# Reshaping an antibody interface against Rof

The target was the transcriptional antiterminator Rof from Pseudomonadota.

Target sequence: MINHRNESDYQPISCASYDQYEIAIMHRSRMHLVWDDGNVIYDQVVTPLNLRTADGQEFLVLRLDTGETREVRLDHIRRVATL

Starting antibody Fv, with heavy (H:) and light (L:) chains each numbered sequentially: VH: EVQLVQSGAEVKKPGASVKVSCKASGYTFVMDTMYWVRQAPGQGLEWIGEINTNTGRTNFNEKFKSRATLTVDTSTSTAYLELSSLRSEDTAVYYCARDFPFDYWGQGTLVTVSS VL: DIQMTQSPSSLSASVGDRVTITCKASQNINTKLAWFQQKPGKAPKGLIYSASSLASGVPSRFSGSGSGTDFTLTISSLQPEDFATYYCQQYRSIARTFGQGTKVEIK

The two are predicted to dock like this:
Amino acid sequence: MINHRNESDYQPISCASYDQYEIAIMHRSRMHLVWDDGNVIYDQVVTPLNLRTADGQEFLVLRLDTGETREVRLDHIRRVATL
Amino acid sequence: EVQLVQSGAEVKKPGASVKVSCKASGYTFVMDTMYWVRQAPGQGLEWIGEINTNTGRTNFNEKFKSRATLTVDTSTSTAYLELSSLRSEDTAVYYCARDFPFDYWGQGTLVTVSS
Amino acid sequence: DIQMTQSPSSLSASVGDRVTITCKASQNINTKLAWFQQKPGKAPKGLIYSASSLASGVPSRFSGSGSGTDFTLTISSLQPEDFATYYCQQYRSIARTFGQGTKVEIK
Repeated sequence: MINHRNESDYQPISCASYDQYEIAIMHRSRMHLVWDDGNVIYDQVVTPLNLRTADGQEFLVLRLDTGETREVRLDHIRRVATL
Repeated sequence: EVQLVQSGAEVKKPGASVKVSCKASGYTFVMDTMYWVRQAPGQGLEWIGEINTNTGRTNFNEKFKSRATLTVDTSTSTAYLELSSLRSEDTAVYYCARDFPFDYWGQGTLVTVSS
Repeated sequence: DIQMTQSPSSLSASVGDRVTITCKASQNINTKLAWFQQKPGKAPKGLIYSASSLASGVPSRFSGSGSGTDFTLTISSLQPEDFATYYCQQYRSIARTFGQGTKVEIK
């Protein structure tokens, strides 16, 4: 039986993609990340720090080259390439 | 190496629908977004919308939102644009393209809506 | 939506000329601007992304500059294969928009 979604518009990424983020976090592999916040598109080199789940949504926790920490919802990631 | 190969030209009557396919190969990235653009004869480029090929998440140009449907078949790595309620002004070449860094475009699909 | 305005709409130039095309955004887009080349009967081809980064395989005679609202594509020495229509595109926002195009013709 399929459970209904409780309100979230989050669309999960594939398991294979999730695993690739885990590998990048383990190695602190810098990446070129393109993402959006629902309006604005960002494209920066970032360092992945962790994955976090809240309220049925999954986030990449990352550090910008400025040192600032940011969280990006995984289904808002538009492209990623490791450096 | 990424390649985008689109379906062949279509001739449609006003009021019909068209479904254009875009088969992708050579994906090497964790996430990717594909967008659709059209170009009427002698005119510029117009963004229709986009789809995340991993999750199916879509965003549309408001002009097309009520008539356009974007889908992905992950088993065949094929994206689809369906445009309904066609009009003569929908006559254009339709392109699929990968988002950022914008290097890969399909060859284009001519859709002609004859009156 | 963010409006993109290109200048000029068309130009005539000779092989070897330096060509400059401008693109103006209706609001600040930082460096989120791409340039495309399109030859008749062909799909667009990406030239520049992030305002100034040359796409892979693009000849070094192409360059881009600018940030904020004012952007320039420059061809330092026009070649026969450069006669085409050029488009800018902003990708600051999800709702992408293109300039109307600049047609570069042989003089």

All structures and binding effects described here came from computation, with nothing measured at the bench.

## 1. H:F29L/H:M31A/H:D32S

The first candidate changed three residues in CDR-H1. H:M31 had rested against target I13 and I77, while H:F29 only grazed target V80 and H:D32 grazed target R78.

The result was a predicted loss, so the starting design remained the running best. H:A31 made only faint contacts, H:L29 had no stable partner, and H:S32 still brushed target R78. Removing the methionine's packing was a plausible cause, although it was not tested separately.

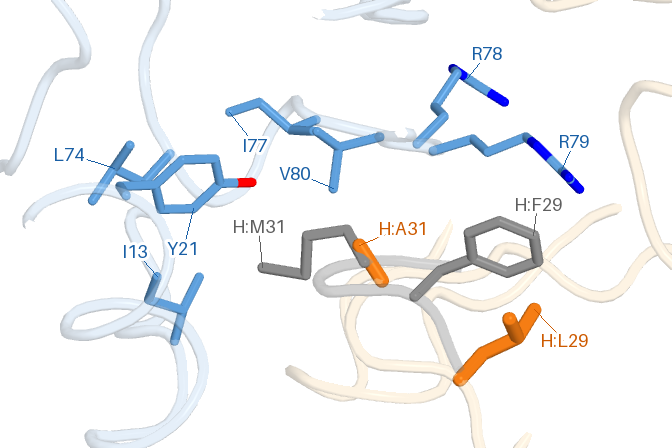
H:M31A and H:F29L near target I13, I77 and V80, with old side chains in gray, new ones in orange and target residues in blue. Each close-up shows one of several predicted models, with close polar atoms joined by dashes; the description keeps to bonds found in a majority of the models.

## 2. H:M31W

Tryptophan replaced the same methionine beside target I13 and I77.

By the model, this candidate was less likely to bind, and it was dropped. The ring lay against target S17, Y21 and V80 instead, and H:N54 lost a hydrogen bond to target S14. The rigid indole probably could not fit where the flexible methionine had.

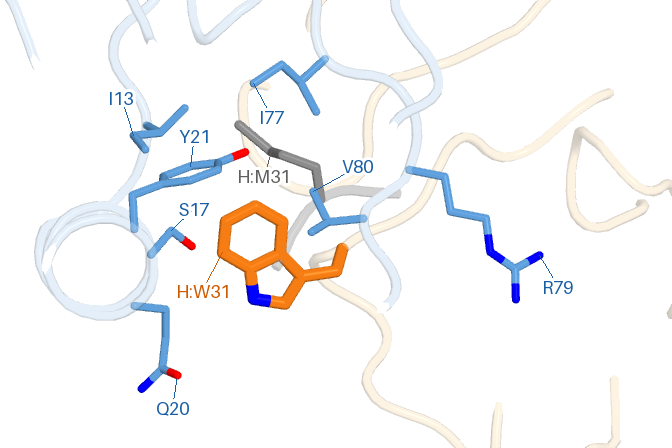
H:M31W among target I13, S17, Y21, I77 and V80.

## 3. H:M31Q/L:S93V

Glutamine took the methionine's place by target I13 and I77. In CDR-L3, valine replaced a serine that had lightly touched target N39 and I41.

The pair gave a predicted gain and became the running best. H:Q31 kept the methionine's partners and hydrogen-bonded to target Y21 and the backbones of L74, I77 and V80. L:V93 settled against target N39. An amide may have suited a site that mixed nonpolar surface with polar groups, but either substitution could have supplied the gain.

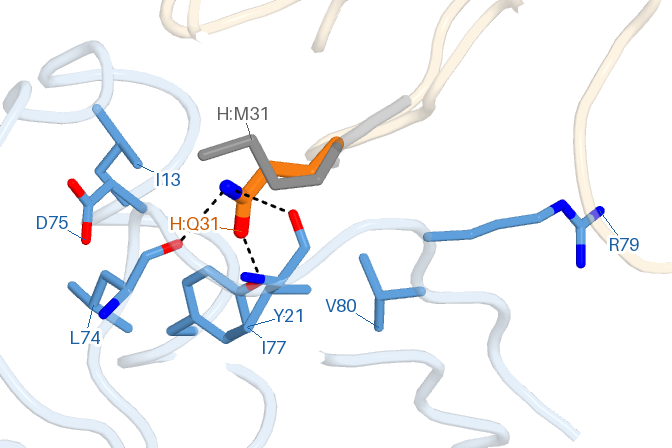
H:M31Q with target I13, Y21, L74, I77 and V80.

## 4. H:N54D

Aspartate replaced a CDR-H2 asparagine that had hydrogen-bonded to target S14 and S17, including the S14 backbone.

This candidate was more likely to bind, by the model, and H:N54D joined H:M31Q/L:S93V in the running best. H:D54 preserved those bonds and added packing against target I13 and S14. A charged carboxylate probably accepted hydrogen bonds from the serines more strongly than the neutral amide had.

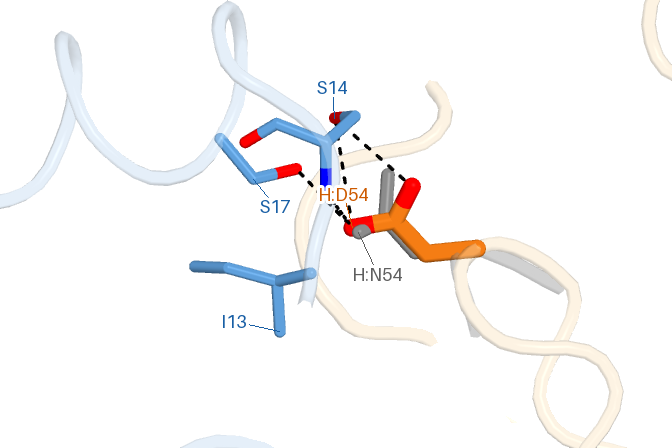
H:N54D beside target I13, S14 and S17.

## 5. H:Q31M/H:T33W/L:Y91L

Before these substitutions, H:Q31 contacted target I13, Y21, L74 and I77. H:T33, also in CDR-H1, lay against target R78 and bonded to its backbone, while L:Y91 in CDR-L3 skimmed target I41 and D43.

A predicted loss left the running best unchanged. H:M31 found no lasting contact, and L:L91 only grazed target I41. H:W33 stayed against target R78 but bonded to the I77 backbone, which H:N52 released. Disrupted backbone bonding around CDR-H1 may have been responsible.

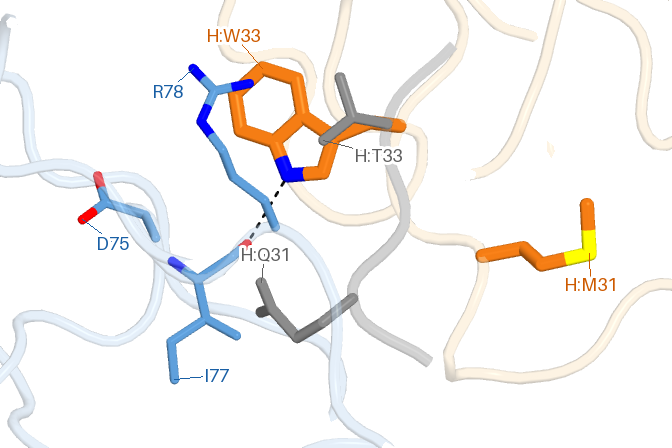
H:Q31M and H:T33W near target D75, I77 and R78, with the old binder overlaid on the new pose.

## 6. L:K32L

Leucine replaced a CDR-L1 lysine that had glancing contact with target I41, Y42 and D43.

Predicted binding was essentially unchanged, and the lysine stayed. L:L32 brushed target I41 and D43, while H:D54 lost its packing against target I13. Neither light-chain side chain seemed to contribute much here.

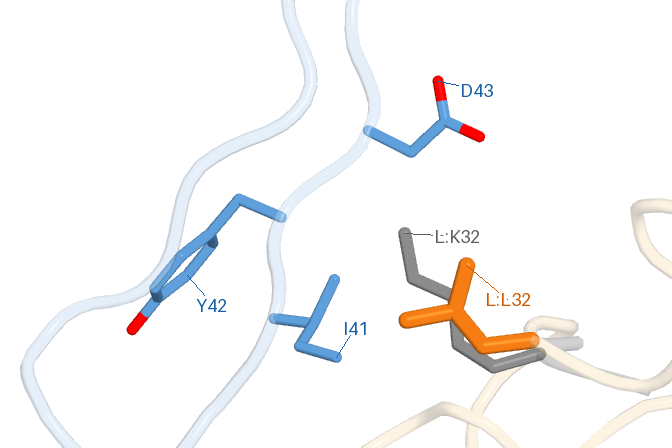
L:K32L next to target I41, Y42 and D43.

## 7. H:V30T/L:K32L/L:V93S

This candidate repeated the leucine substitution near target I41 and exchanged two valines for polar residues. H:V30 in CDR-H1 had skimmed target S17 and Q20, and L:V93 had leaned on target N39.

The predicted loss was large, and nothing was kept. H:T30 grazed target S17, L:S93 made only weak contacts, and H:Q31 no longer packed against target Y21. Since L:K32L alone had been neutral, suspicion fell on the valine replacements or the combination, though the contacts did not explain so steep a drop.

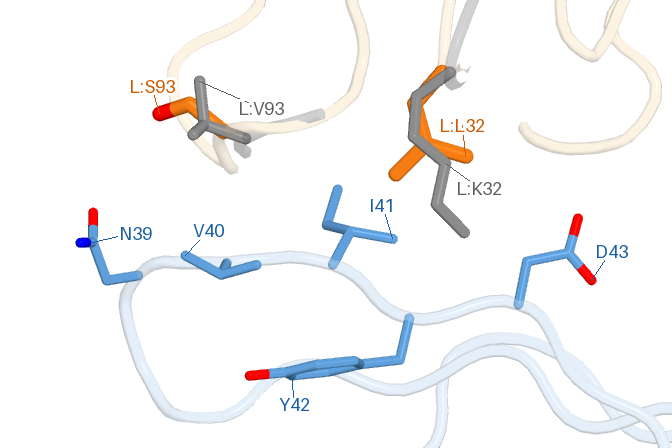
L:V93S and L:K32L along target N39, V40, I41, Y42 and D43.

## 8. H:T33W

Here tryptophan alone replaced the threonine that held target R78 through packing and backbone hydrogen bonds.

The model rated this candidate less likely to bind than the running best, which stood. H:W33 touched target R78 and bonded to the I77 backbone, but the R78 backbone bonds disappeared. H:N52 also lost its bond to target I77, and H:Q31 its packing against target Y21. With these neighbors, the ring apparently displaced more than it contributed.

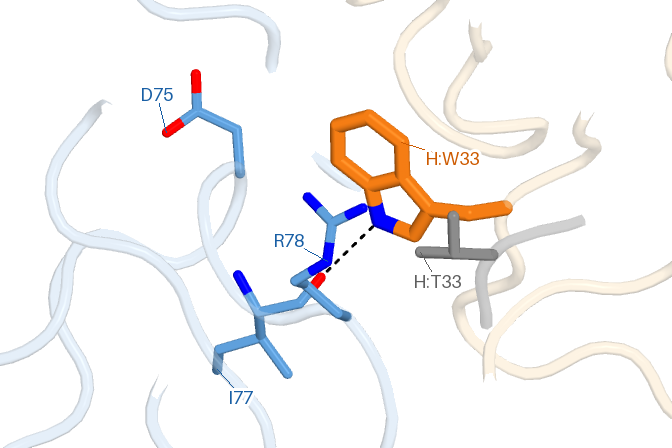
H:T33W with target D75, I77 and R78.

## 9. H:F29W/H:T33N

Asparagine replaced the threonine at target R78, and tryptophan replaced H:F29, which had no consistent target contact.

There was no clear predicted gain or loss, so neither was adopted. H:W29 remained unengaged, and H:N33 only brushed target R78. The threonine's bonds therefore seemed dispensable, suggesting that their loss alone had not caused the preceding result.

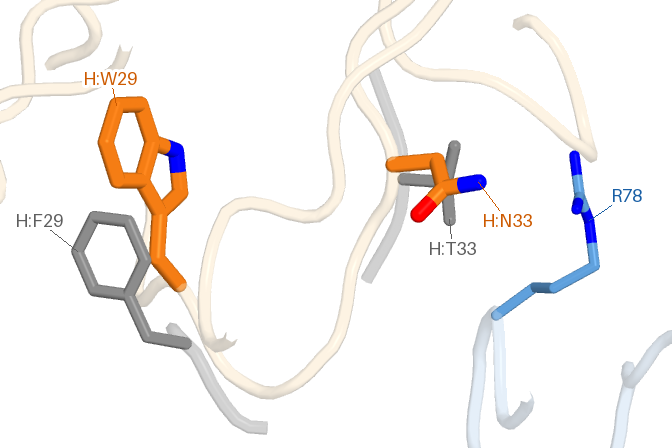
H:T33N and H:F29W shown with target R78.

## 10. H:Q31M/L:K32L/L:V93S

Two reversions accompanied the leucine substitution near target I41. They removed the glutamine contacting target I13, Y21, L74 and I77, and the valine against target N39.

This brought a predicted loss, and the running best held. H:M31 packed broadly, against target I13, S17, Y21, I77 and V80, but lacked the L74 backbone bond. L:S93 touched target N39 and I41 only lightly. Broader nonpolar contact apparently could not replace what glutamine and valine had provided together.

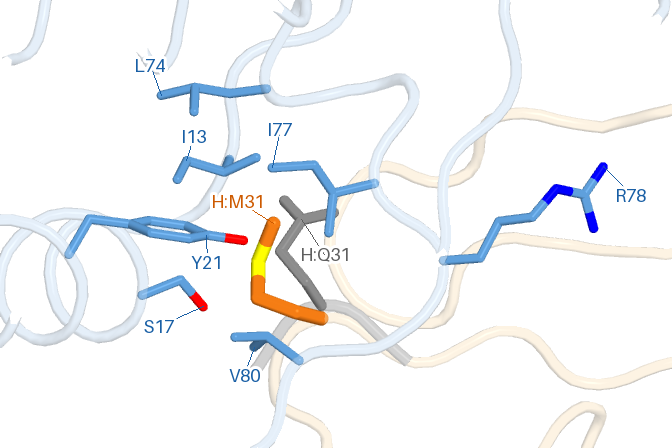
H:Q31M among target I13, S17, Y21, L74, I77 and V80.

## 11. H:D32Y/L:K32L

Tyrosine replaced H:D32, which formed a salt bridge with target R79 in the running best. Leucine again replaced the lysine skimming target I41, Y42 and D43.

The pair was less likely to bind, by the model, and was set aside. H:Y32 lay against target R79, L:L32 remained peripheral, and H:Q31 lost its packing against target Y21. Given the neutral result for L:K32L, trading a charge pair for packing alone was the likelier cost in this setting.

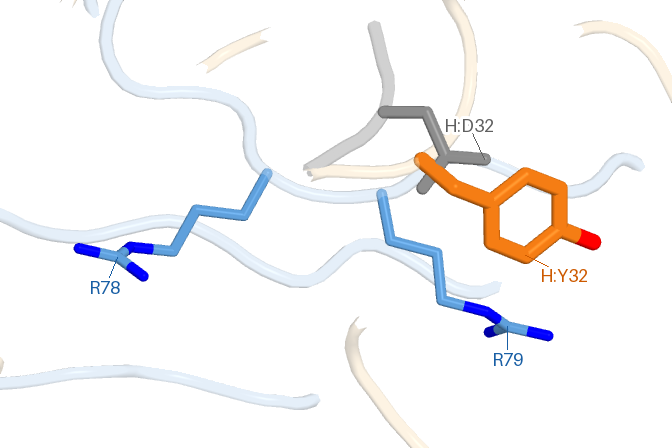
H:D32Y beside target R78 and R79.

## 12. H:T33V/H:D54N

Valine replaced the threonine at target R78, while the aspartate contacting target I13, S14 and S17 reverted to asparagine.

Predicted binding stayed about level, and the running best was retained. H:V33 packed against target R78 without the backbone bonds, and H:N54 kept the serine hydrogen bonds. Elsewhere, H:R57 bonded to target H76 and L:V93 reached target V40. These additions may have offset giving up the aspartate.

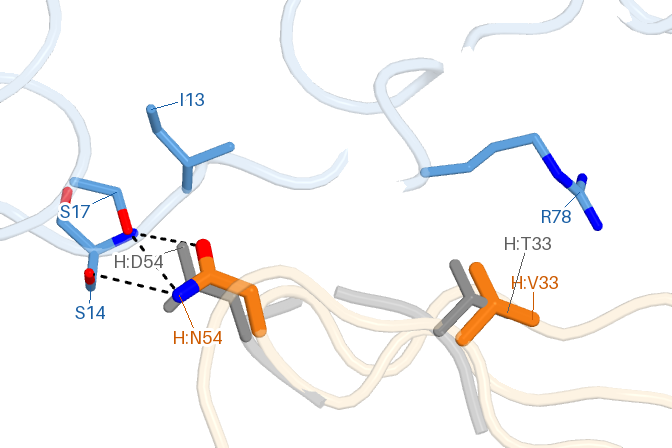
H:D54N and H:T33V with target I13, S14, S17 and R78.

## 13. H:T55L/L:V93M/L:I94W

All three substitutions enlarged side chains. H:T55 in CDR-H2 had contacted target Q11, I13 and D75. In CDR-L3, L:V93 had touched target N39, and L:I94 had nestled among target D36, G38, N39 and I41.

By the model, this candidate was far less likely to bind, and it was discarded. H:L55 lost a backbone hydrogen bond to target Q11, and neighboring H:D54 lost its packing and its bond to the target S14 backbone. L:M93 added target V40, while L:W94 bonded to the target G38 backbone but no longer packed against D36 or I41. Extra bulk probably unsettled one or both patches.

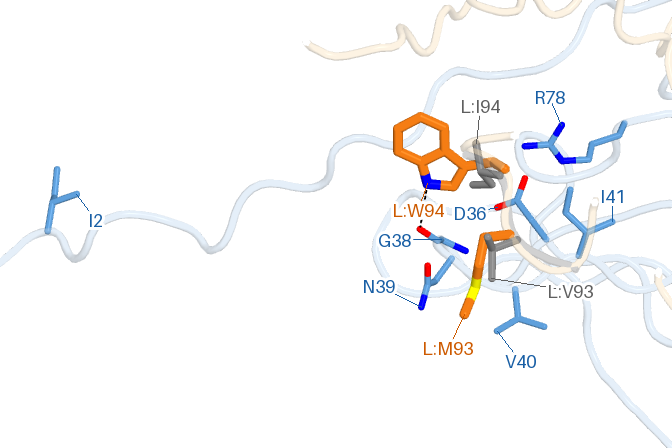
L:I94W and L:V93M near target D36, G38, N39, V40 and I41.

## 14. H:F100P

Proline replaced a CDR-H3 phenylalanine that had covered target H32, V34 and D43 and bonded through its backbone to target R79.

The model found little difference in binding, and phenylalanine stayed. H:P100 kept the backbone bond but lost the packing, suggesting that the ring was not essential or that proline's rigidity compensated.

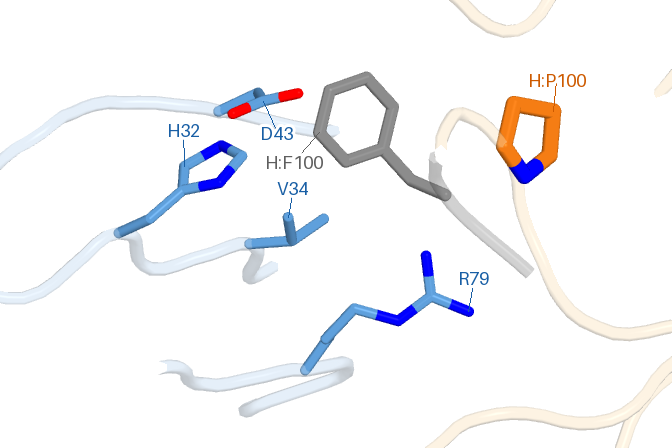
H:F100P with target H32, V34, D43 and R79.

## 15. H:R57H/H:N59I

Both substitutions lay in CDR-H2. H:R57 had formed a salt bridge with target D36, bonded to the D75 backbone and rested on H76, close to the like-charged R78. H:N59 had no stable target partner.

The outcome was a predicted loss, and neither was carried forward. H:H57 engaged only target Q11, while H:I59 remained out of contact. The shorter, mostly neutral histidine probably lacked the reach and charge that this acidic patch favored.

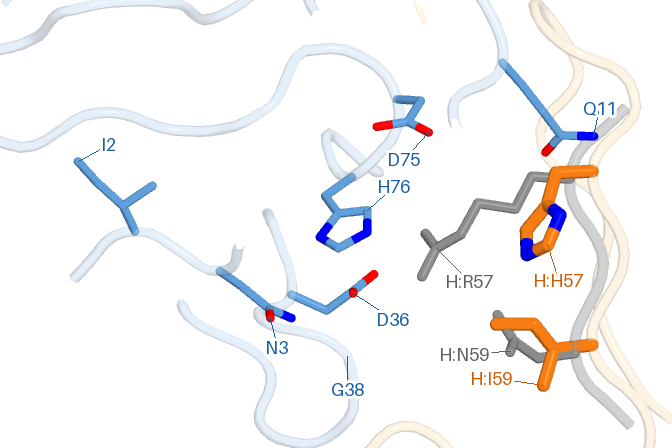
H:R57H and H:N59I with target Q11, D36, D75 and H76.

## 16. H:D32Y/H:T33W/H:T55S

This candidate replaced the aspartate paired with target R79, the threonine holding target R78, and the threonine against target Q11, I13 and D75.

Together they produced a predicted gain and became the running best. H:Y32 both packed against and hydrogen-bonded to target R79. H:W33 spread across target H76, I77 and R78, bonding to the I77 backbone, while H:S55 still touched target Q11 and I13. H:N52 switched its bond from target I77 to D75, and H:R57 exchanged its salt bridge with target D36 for one with D9.

Both aromatic substitutions had appeared in predicted losses earlier. The smaller serine may have let CDR-H2 adjust around them, or the rings may have helped each other; no candidate separated these possibilities.

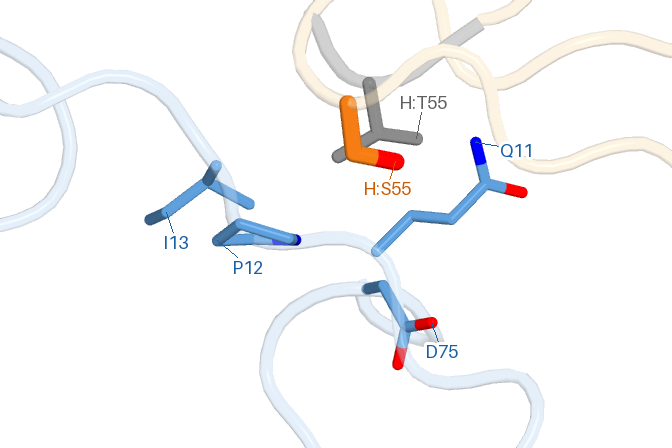
H:T55S beside target Q11, P12, I13 and D75.

## The resulting design

Candidate 16 was the overall best, carrying H:M31Q/H:D32Y/H:T33W/H:N54D/H:T55S/L:S93V. It showed a large predicted gain over the start, and its interface was modeled with confidence.

Final sequence: VH: EVQLVQSGAEVKKPGASVKVSCKASGYTFVQYWMYWVRQAPGQGLEWIGEINTDSGRTNFNEKFKSRATLTVDTSTSTAYLELSSLRSEDTAVYYCARDFPFDYWGQGTLVTVSS VL: DIQMTQSPSSLSASVGDRVTITCKASQNINTKLAWFQQKPGKAPKGLIYSASSLASGVPSRFSGSGSGTDFTLTISSLQPEDFATYYCQQYRVIARTFGQGTKVEIK

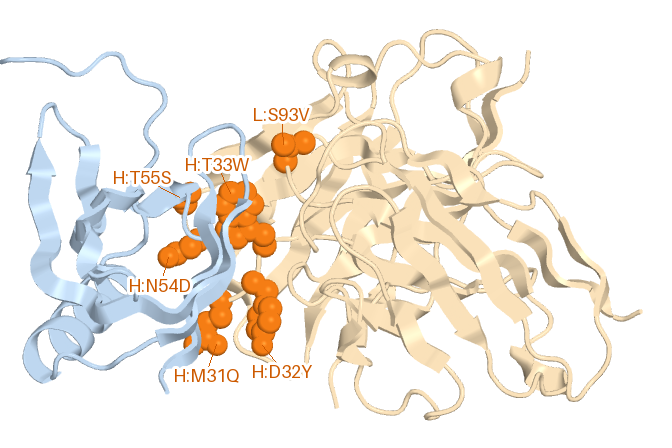
The whole final complex, with the target in pale blue, the binder in pale orange and side chains that differ from the start as orange spheres.

## What the predictions favored against Rof

The heavy chain carried much of the modeled interface along target D75 to R79. Acidic H:E50 and H:D99 paired with target R78, although neither was varied. Aromatics at H:32 and H:33 were favored only when introduced together with a small serine at H:55. The predictions also preferred a carboxylate at H:54, facing target S14 and S17, and appeared to prefer a long, positive side chain at H:57 for the target's aspartates.

In the light chain, L:R92 and L:I94 made backbone hydrogen bonds to target I41 and N39, and modest branched side chains at L:93 and L:94 supplied packing. Valine at L:93 was favored jointly with glutamine at H:31, though that glutamine was no longer among the main contacts in the final complex.

The predictions argued against tryptophan at H:31, tryptophan alone at H:33, and enlarging H:55, L:93 and L:94 together. They also disfavored the combination that made H:30 and L:93 polar. Above all, they favored fitting CDR-H1 and CDR-H2 to Rof as a unit, since a side chain that lowered predicted binding alone could belong to a favorable combination.